# Engineering a nanobody against an archaeal VapC toxin

The target is an archaeal VapC family toxin from a type II toxin-antitoxin system.

Target sequence: MLLDTSAWIEFFIKSDKGAKVKDVLRRERCYTGIVTISEISNWAMKQNVPHEELIAIVTQATHVLPLNLSIARLAGGLNYKRKKVVKNWGMIDSMILATALTYSLNILTKDSHFGDLDNAEML

Starting nanobody, numbered sequentially like the target: QVQLAESGGGLVQPGGSLRLSCSASGGDLIFFDSGWYRQAPGKQRELVASITTFLDDTTNYADSVKGRFTISRDNVEKRVYLEMNNLKPEDTAVYYCNASLLRKEYWGQGTQVTVSS

Backbone model:
Amino acid sequence: MLLDTSAWIEFFIKSDKGAKVKDVLRRERCYTGIVTISEISNWAMKQNVPHEELIAIVTQATHVLPLNLSIARLAGGLNYKRKKVVKNWGMIDSMILATALTYSLNILTKDSHFGDLDNAEML
Amino acid sequence: QVQLAESGGGLVQPGGSLRLSCSASGGDLIFFDSGWYRQAPGKQRELVASITTFLDDTTNYADSVKGRFTISRDNVEKRVYLEMNNLKPEDTAVYYCNASLLRKEYWGQGTQVTVSS
């Protein structure tokens, strides 16, 4: 399971959806895309929470998947196509989707931008 | 910056009960592991009880308080509590709230608990 930023935020704020994220983290091997680390860091600083400590939790609980040229190329193509059908689809969404497709992972997310995708599990 | 405040201390007879409360300003306790420590006169500060916040759902207690004290967290009120029952004179100390996330750590000013006849 690849966790996106929205899934991690629910986990950190201990919402009802965050309880589901915690169960998935215990049940199976989970992954985090490297671009999600940047989004979590920014969010943590906005919350006045030590961002380095939250990132350490992410790296302890999941395997962080890097970007590479193949993923970056795929993300660009996905972005072009997805923007035509999903309002406010962003390049970060495209990088997450490209990472998930490259590693044959389902995405665990609260973000409705992924809601039409066969490989998305909605919180 | 995170600042912790304890409340609920006081004077109680042996066998009595108290509820300590810890709150934070400048942050939210839901993001931290939390603990209660105590320090009696002439002794070092010791762990009384702790509760984890994220990966481990664990509480830990000092042997001297097991079965009598309960640590809990209220994520809505954003408080950490220590329920102290069947209090004994040896429980007399200043009680401190602690909040930590890995190597980041914060302490309250302490609240006095006195158990005396």
């Amino acid at each position: 399971m690849l966790l996106d930023t929205s899934a991690w935020i629910e986990f950190f704020i201990k919402s009802d959806k965050g309880a589901k994220v915690k169960d998935v983290l215990r049940r199976e091997r989970c992954y985090t895309g490297i671009v999600t680390i940047s989004e979590i860091s920014n969010w943590a600083m906005k919350q006045n929470v030590p961002h380095e400590e939250l990132i350490a939790i992410v790296t302890q609980a999941t395997h962080v998947l890097p970007l590479n040229l193949s993923i970056a190329r795929l993300a660009g193509g996905l972005n072009y196509k997805r923007k035509k059908v999903v309002k406010n689809w962003g390049m970060i969404d495209s990088m997450i989707l490209a990472t998930a497709l490259t590693y044959s992972l389902n995405i665990l997310t609260k973000d409705s931008h992924f809601g039409d995708l066969d490989n998305a599990e909605m919180l | 910056q995170v600042q912790l405040a304890e409340s609920g201390g006081g004077l109680v007879q042996p066998g009595g009960s108290l509820r300590l409360s810890c709150s934070a300003s400048g942050g939210d306790l839901i993001f931290f592991d939390s603990g209660w420590y105590r320090q009696a006169p002439g002794k070092q500060r010791e762990l009384v009880a702790s509760i984890t916040t994220f990966l481990d759902d664990t509480t830990n207690y000092a042997d001297s308080v097991k079965g009598r004290f309960t640590i809990s967290r209220d994520n809505v009120e954003k408080r950490v509590y220590l329920e102290m029952n069947n209090l004994k004179p040896e429980d007399t100390a200043v009680y401190y709230c602690n909040a930590s996330l890995l190597r980041k750590e914060y302490w309250g000013q302490g609240t006095q608990v006195t158990v005396s006849s």

All structures and binding effects described here are computed predictions rather than experimental measurements.

## 1. Mutant L101I/L102R/K104T

In the binder's CDR3 loop, L101 and L102 rest against target E53, and K104 against target P50. The predicted interaction benefits from L101I/L102R/K104T, which becomes the working design.

I101 now also reaches target I57, R102 touches target A56 and forms a salt bridge with target E53, and T104 hydrogen-bonds to that same glutamate. Giving the carboxylate polar partners probably helps, although the three contributions cannot be separated.

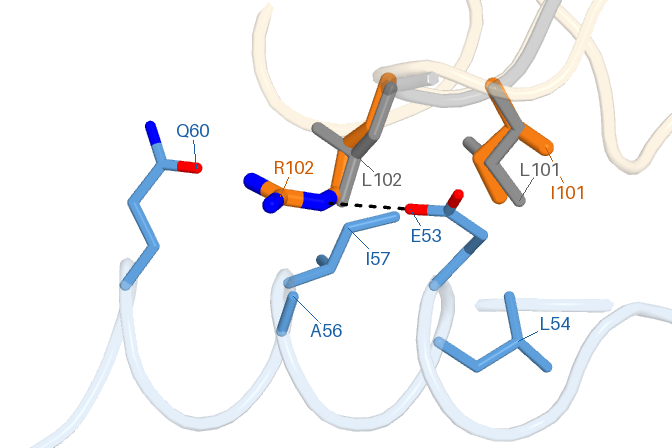
L102R and L101I near target E53, A56 and I57, with old side chains gray, new ones orange and target residues blue. Dashes in these pictures mark polar contacts in a single prediction; the text counts only contacts that most of the models share.

## 2. Mutant T53D/F54L

In CDR2, binder T53 hydrogen-bonds to target K14, while F54 lies against target F11, F12, L54 and I57. The short prediction for T53D/F54L: likely better binding. Both mutations are kept.

D53 forms a salt bridge with target K14 and a backbone hydrogen bond to target K22. Binder L54 retains only target I57 from the old patch. The new charge pair may outweigh the lost packing.

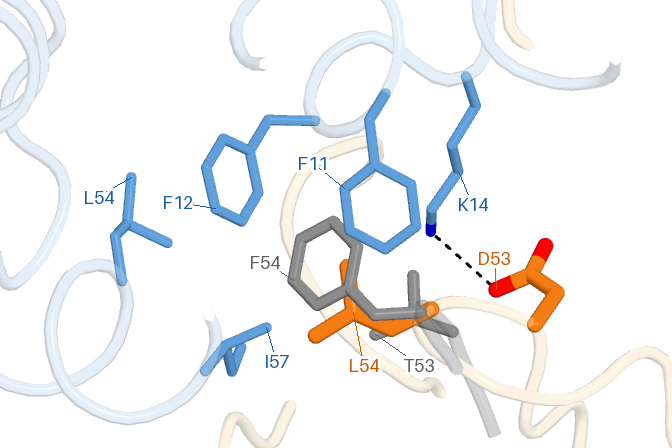
F54L and T53D beside target F11, F12, K14 and I57.

## 3. Mutant L54V

Binder L54 leans on target I57. With L54V, the binder is expected to bind less tightly, so leucine stays.

Valine still touches target I57, but binder F32 and D56 lose their backbone hydrogen bonds to target K14 and K22, respectively. The shorter, beta-branched side chain may change how the loops sit.

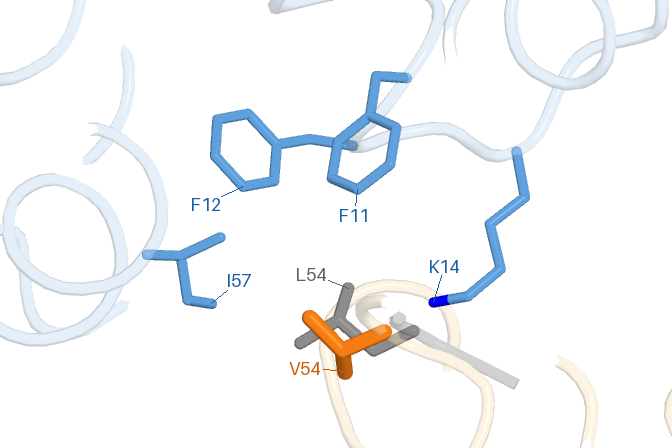
L54V near target F11, F12 and I57.

## 4. Mutant F31L

F31, in the binder's CDR1, contacts target F12, I13, W43, Q47 and V49. The modelled interaction benefits from F31L, and the working design adopts it.

Leucine keeps these partners except W43, and neighboring binder F32 gains contact with target V49. A smaller hydrophobic group may settle more easily into this largely nonpolar patch.

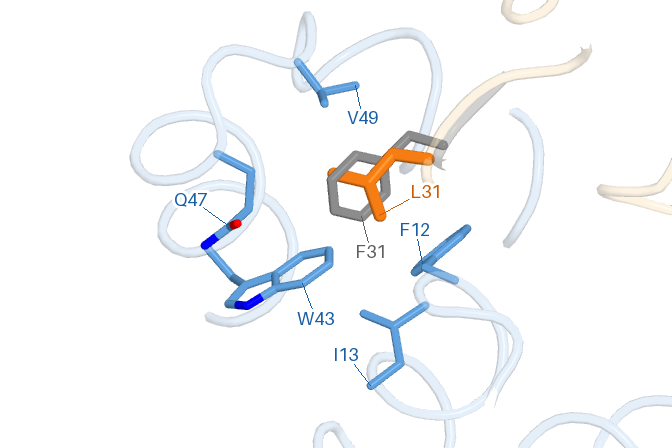
F31L among target F12, I13, W43, Q47 and V49.

## 5. Mutant I30N

Binder I30 touches target K14 and makes a backbone hydrogen bond to it. For I30N, the prediction is better binding, and the mutation is carried forward.

N30 keeps that bond, rests on target I13 and hydrogen-bonds to its backbone. Binder framework residue N75 also gains a bond to the backbone of target K14. An amide plausibly suits this exposed main chain better than a hydrocarbon does.

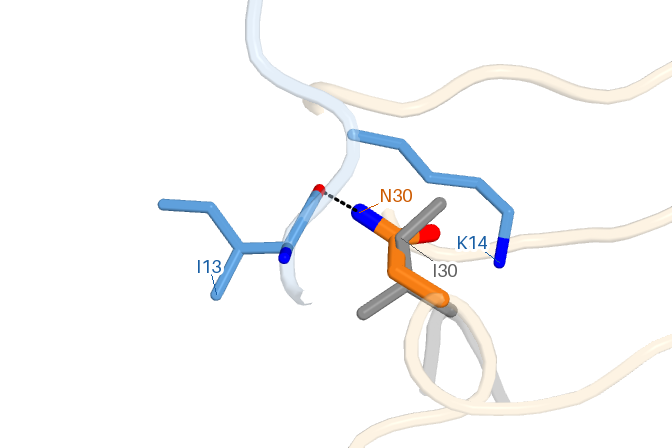
I30N beside target I13 and K14.

## 6. Mutant L31K/D53E/Y106N

Binder L31 sits against target F12, I13, W43 and Q47, D53 pairs with target K14, and Y106 grazes target N48 and P50. With L31K/D53E/Y106N, the binder is expected to bind far less tightly, and the mutant is discarded.

No reliable bound arrangement emerges. Placing lysine in a nonpolar patch is a plausible cost, but the other mutations may contribute.

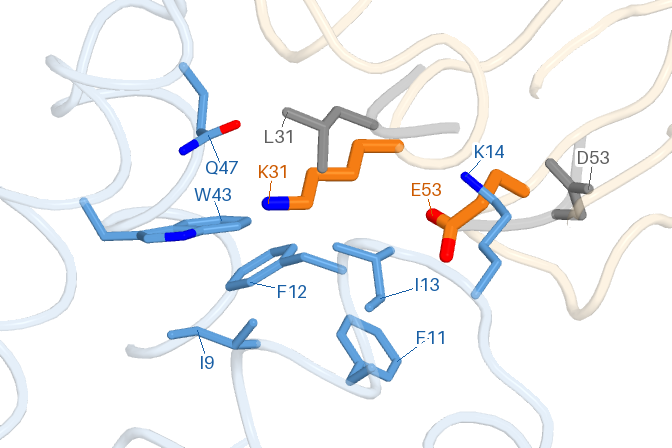
L31K and D53E laid onto the working design's pose, near target F12, K14 and W43.

## 7. Mutant D28N/D33N/D56E

In CDR1, binder D28 only brushes target I13 and D33 has no lasting partner. D56, in CDR2, makes a backbone hydrogen bond to target K22. The computed interaction benefits from D28N/D33N/D56E, which becomes the working design.

The mutated positions keep the same contacts, while binder L55 gains one with target F11. This does little to explain the improvement, though removing two negative charges might alter longer-range electrostatics.

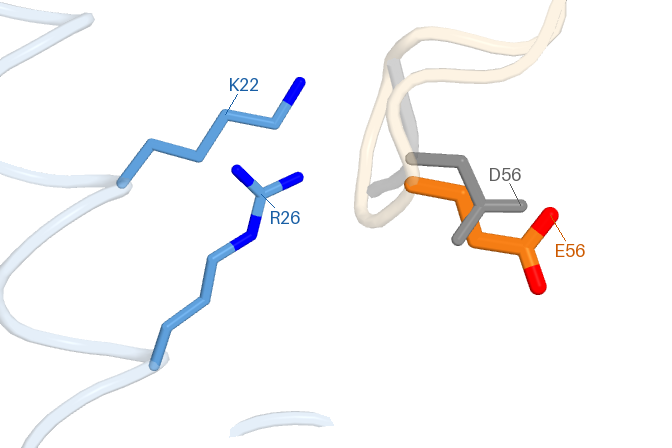
D56E near target K22 and R26.

## 8. Mutant L31M

Binder L31 occupies the patch formed by target F12, I13, W43 and Q47. The short prediction for L31M: likely no change. Leucine is retained.

Methionine exchanges contact with target I13 for target V49, suggesting that either aliphatic shape fits about equally well.

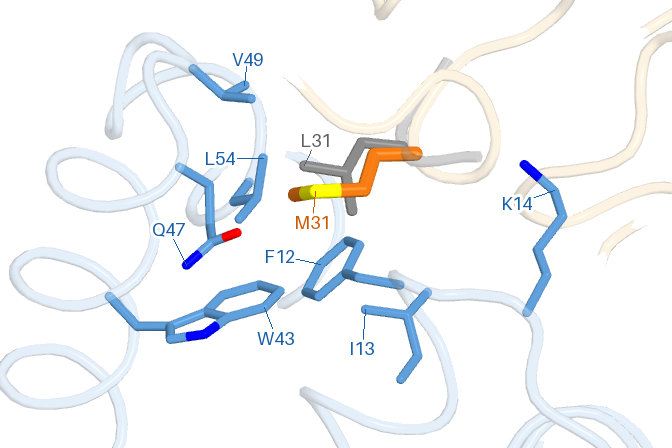
L31M among target F12, I13, W43, Q47 and V49.

## 9. Mutant D57Q

D57, in the binder's CDR2, forms salt bridges with target K22 and R26. With D57Q, the binder is expected to bind less tightly, so aspartate remains.

Glutamine offers only a hydrogen bond to target K22, and binder L55 loses its backbone bond to target R26. A neutral amide is probably a poor substitute for a carboxylate facing two positive charges.

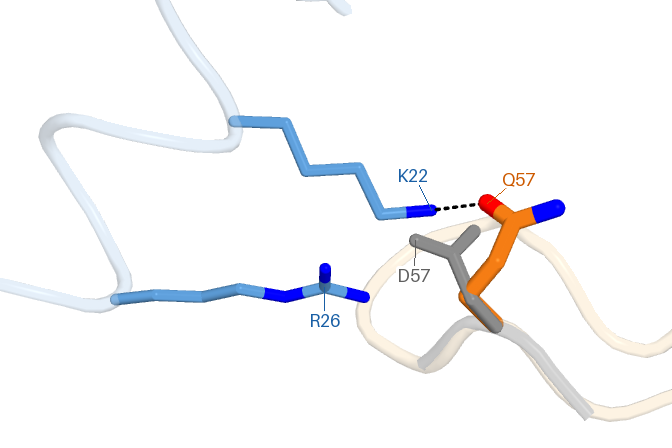
D57Q beside target K22 and R26.

## 10. Mutant G26R/L54E/I101Q

Binder G26 and L54 make backbone hydrogen bonds to target N48 and K22, respectively, and I101 rests on target E53 and I57. The predicted interaction suffers greatly under G26R/L54E/I101Q, and none of these mutations is kept.

The mutant cannot be placed on the target with confidence. Replacing two hydrophobic residues with polar ones could be responsible, as could losing glycine's flexibility.

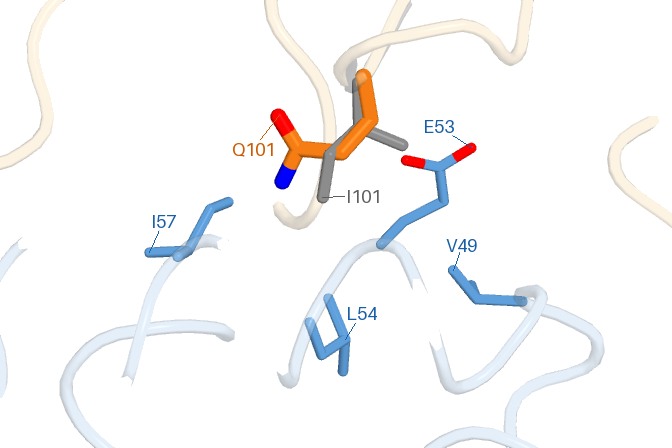
I101Q laid onto the working design's pose, near target E53 and I57.

## 11. Mutant N30D

Binder N30 touches target I13 and hydrogen-bonds to its backbone. For N30D, the prediction is worse binding, so asparagine stays.

D30 still touches target I13 and keeps the backbone bond to target K14, but the bond to I13 disappears. The two side chains are similar in shape, so the likely difference is that asparagine can donate a hydrogen bond to a carbonyl and charged aspartate cannot.

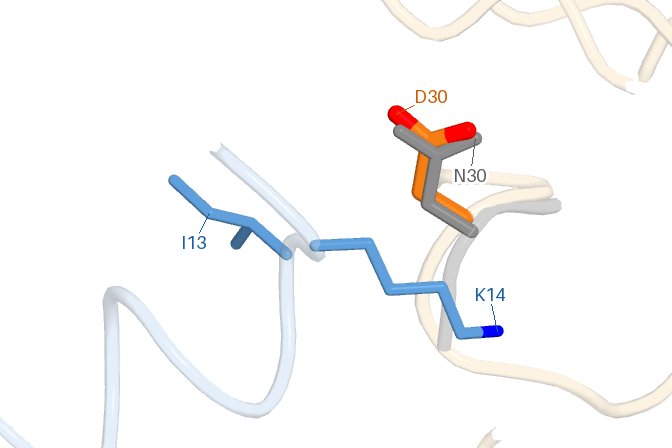
N30D beside target I13 and K14.

## 12. Mutant G26T/L54R/D57N

Binder G26 and L54 form backbone bonds to target N48 and K22, while D57 bridges target K22 and R26. With G26T/L54R/D57N, the binder is expected to bind much less tightly. The working design stands.

T26 has no persistent contact, and N57 keeps only a hydrogen bond to target K22. R54 reaches target F11 and I57 but brings positive charge close to target K14. Lost attraction and added repulsion probably act together.

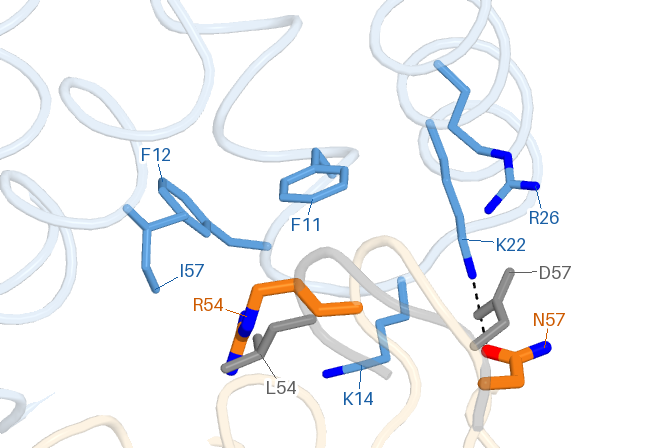
L54R and D57N near target F11, K14, K22 and R26.

## 13. Mutant G26T/N30W/D53L

Binder G26 bonds to target N48, N30 bonds to target I13 and K14, and D53 pairs with the charge of that lysine. The modelled interaction suffers severely with G26T/N30W/D53L, which is set aside.

There is no dependable structure to inspect. Chemically, the mutant gives up both an amide and a carboxylate around target I13 and K14, which may undermine this polar anchor.

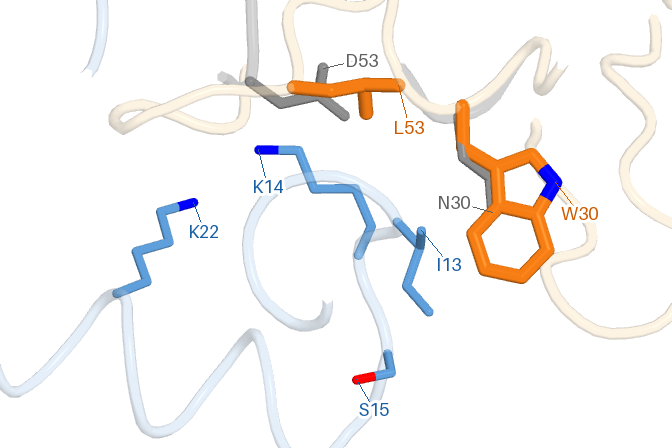
N30W and D53L near target I13, K14 and K22.

## 14. Mutant F32W/I101N/T104Y

Binder F32 makes a backbone bond to target K14, and I101 lies against target E53 and I57. T104 touches target P50 and hydrogen-bonds to target E53. The short prediction for F32W/I101N/T104Y: likely far worse binding. It is not adopted.

Its binding geometry is uncertain. Larger side chains might crowd the interface, while asparagine might weaken nonpolar packing.

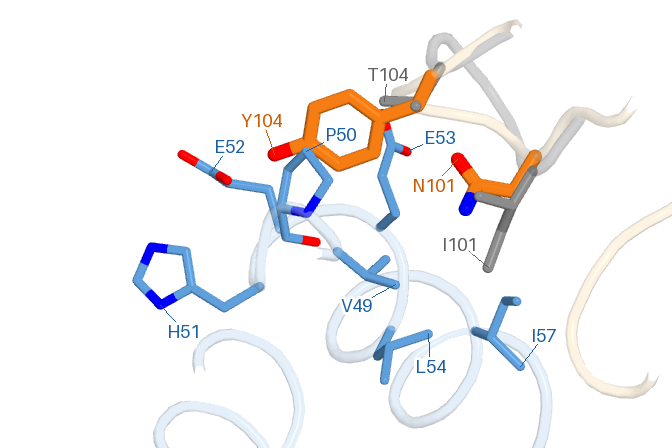
I101N and T104Y laid onto the working design's pose, near target P50, E53 and I57.

## 15. Mutant L54M/L55R/R102N

Binder L54 makes a backbone bond to target K22, L55 contacts target F11, I57 and Q60, and R102 pairs with target E53. With L54M/L55R/R102N, the binder is expected to bind far less tightly, and the mutant is dropped.

M54 touches target I57, but R55 trades the former leucine's packing partners for target A61. N102 hydrogen-bonds to target E53 without a salt bridge. Losing both hydrophobic contact and a charge pair is a plausible explanation.

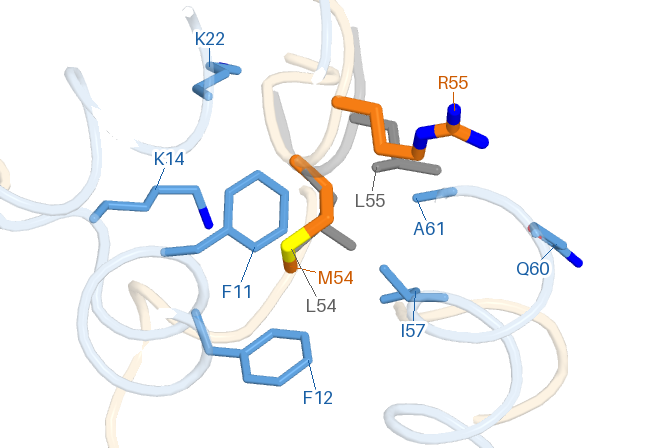
L55R and L54M near target F11, I57, Q60 and A61.

## 16. Mutant G26S/D57E

Binder G26 bonds through its backbone to target N48, and D57 engages target K22 and R26. The computed interaction suffers greatly with G26S/D57E, so neither mutation is kept.

S26 only skims target N48, and E57 finds no stable partner despite retaining the charge. Binder L55 also loses contact with target I57 and Q60. Glutamate may be too long here, although its effect cannot be separated from the loss of glycine.

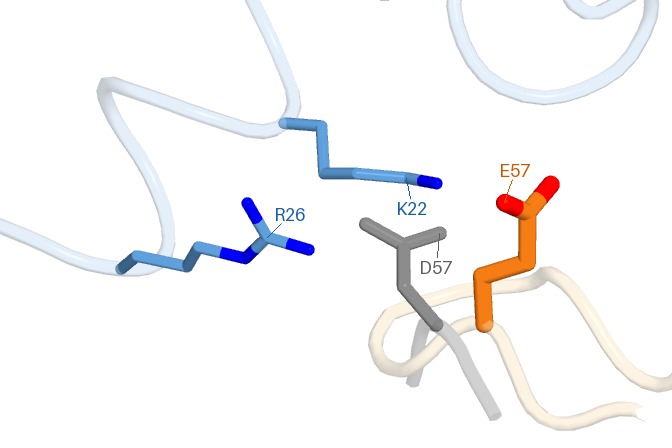
D57E near target K22 and R26.

## 17. Mutant T52K/R102G

Binder T52, in CDR2, has no consistent target contact, whereas R102 touches target A56 and pairs with target E53. For T52K/R102G, the prediction is worse binding, leaving the working design unchanged.

K52 likewise finds no partner, G102 hardly reaches target E53, and binder T104 loses its hydrogen bonds to that glutamate. The arginine may both supply charge and help position CDR3, though T52K could also matter.

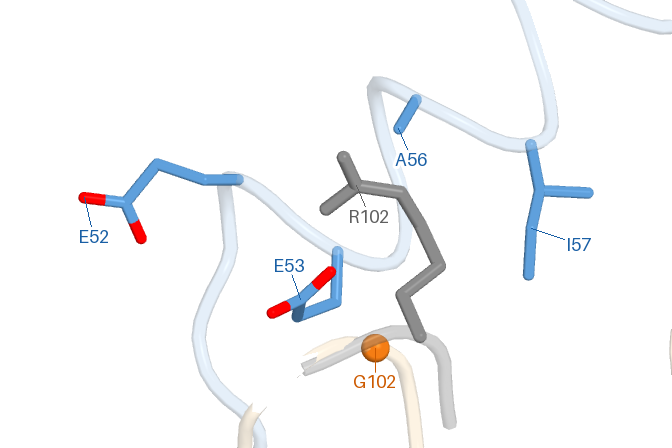
R102G near target E53 and A56.

## 18. Mutant D53G/D57Q/I101V

Binder D53 and D57 provide the salt bridges to target K14, K22 and R26, and I101 meets target E53 and I57. With D53G/D57Q/I101V, the binder is expected to bind much less tightly, and the mutant is rejected.

No trustworthy placement is found. D57Q is already unfavorable alone, and removing another carboxylate probably compounds the loss. Valine's share is unknown.

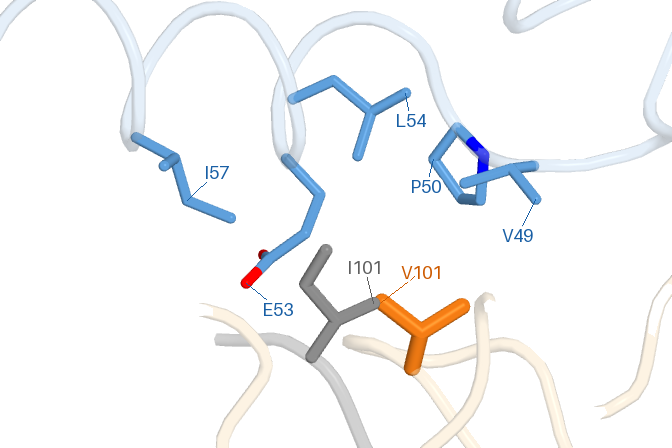
I101V laid onto the working design's pose, near target E53 and I57.

## 19. Mutant R103L

Binder R103, in CDR3, makes a backbone hydrogen bond to target E53. The predicted interaction is essentially unaffected by R103L, and arginine is retained.

Leucine makes the same bond, probably because a main-chain contact depends little on this side chain.

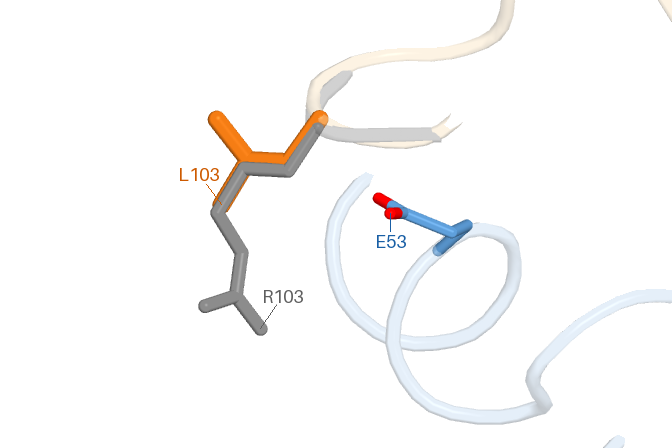
R103L beside target E53.

## The final design and what the target favors

The best design overall is mutant 7, which carries D28N/I30N/F31L/D33N/T53D/F54L/D56E/L101I/L102R/K104T. It is predicted to bind far better than the starting nanobody, with a confidently modelled interface.

Final sequence: QVQLAESGGGLVQPGGSLRLSCSASGGNLNLFNSGWYRQAPGKQRELVASITDLLEDTTNYADSVKGRFTISRDNVEKRVYLEMNNLKPEDTAVYYCNASIRRTEYWGQGTQVTVSS

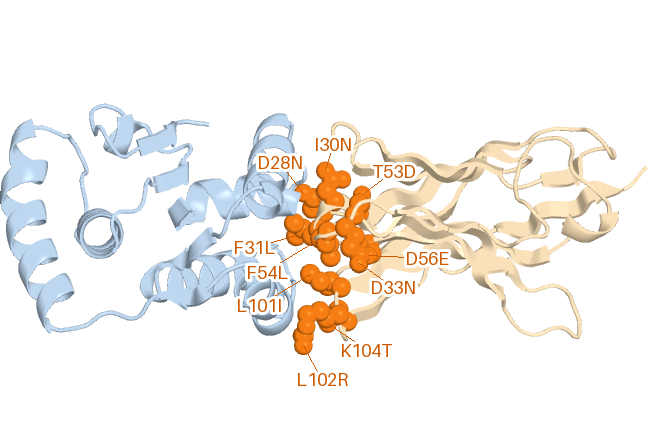
The final complex, with the target pale blue, the binder pale orange and side chains that differ from the start as orange spheres.

The predictions favor complementary charges at two sites. In CDR2, aspartates at binder positions 53 and 57 meet target K14, K22 and R26. In CDR3, arginine at 102 and a small hydrogen-bonding threonine at 104 engage target E53.

They also favor medium-sized hydrophobic side chains: leucine or methionine at binder position 31, against target F12 and W43, and leucines at 54 and 55 with isoleucine at 101, around target I57. Binder position 30 does best with an amide that can bond to the backbone of target I13, whereas 103 tolerates either arginine or leucine.

Single mutations argue against neutralizing binder D57, making position 30 acidic or shortening binder L54 to valine. With less certainty, the combined mutants argue against charges at binder positions 31, 54 and 55, polar residues at 101, replacing G26, removing the charge at 53 or 102, and lengthening either key aspartate.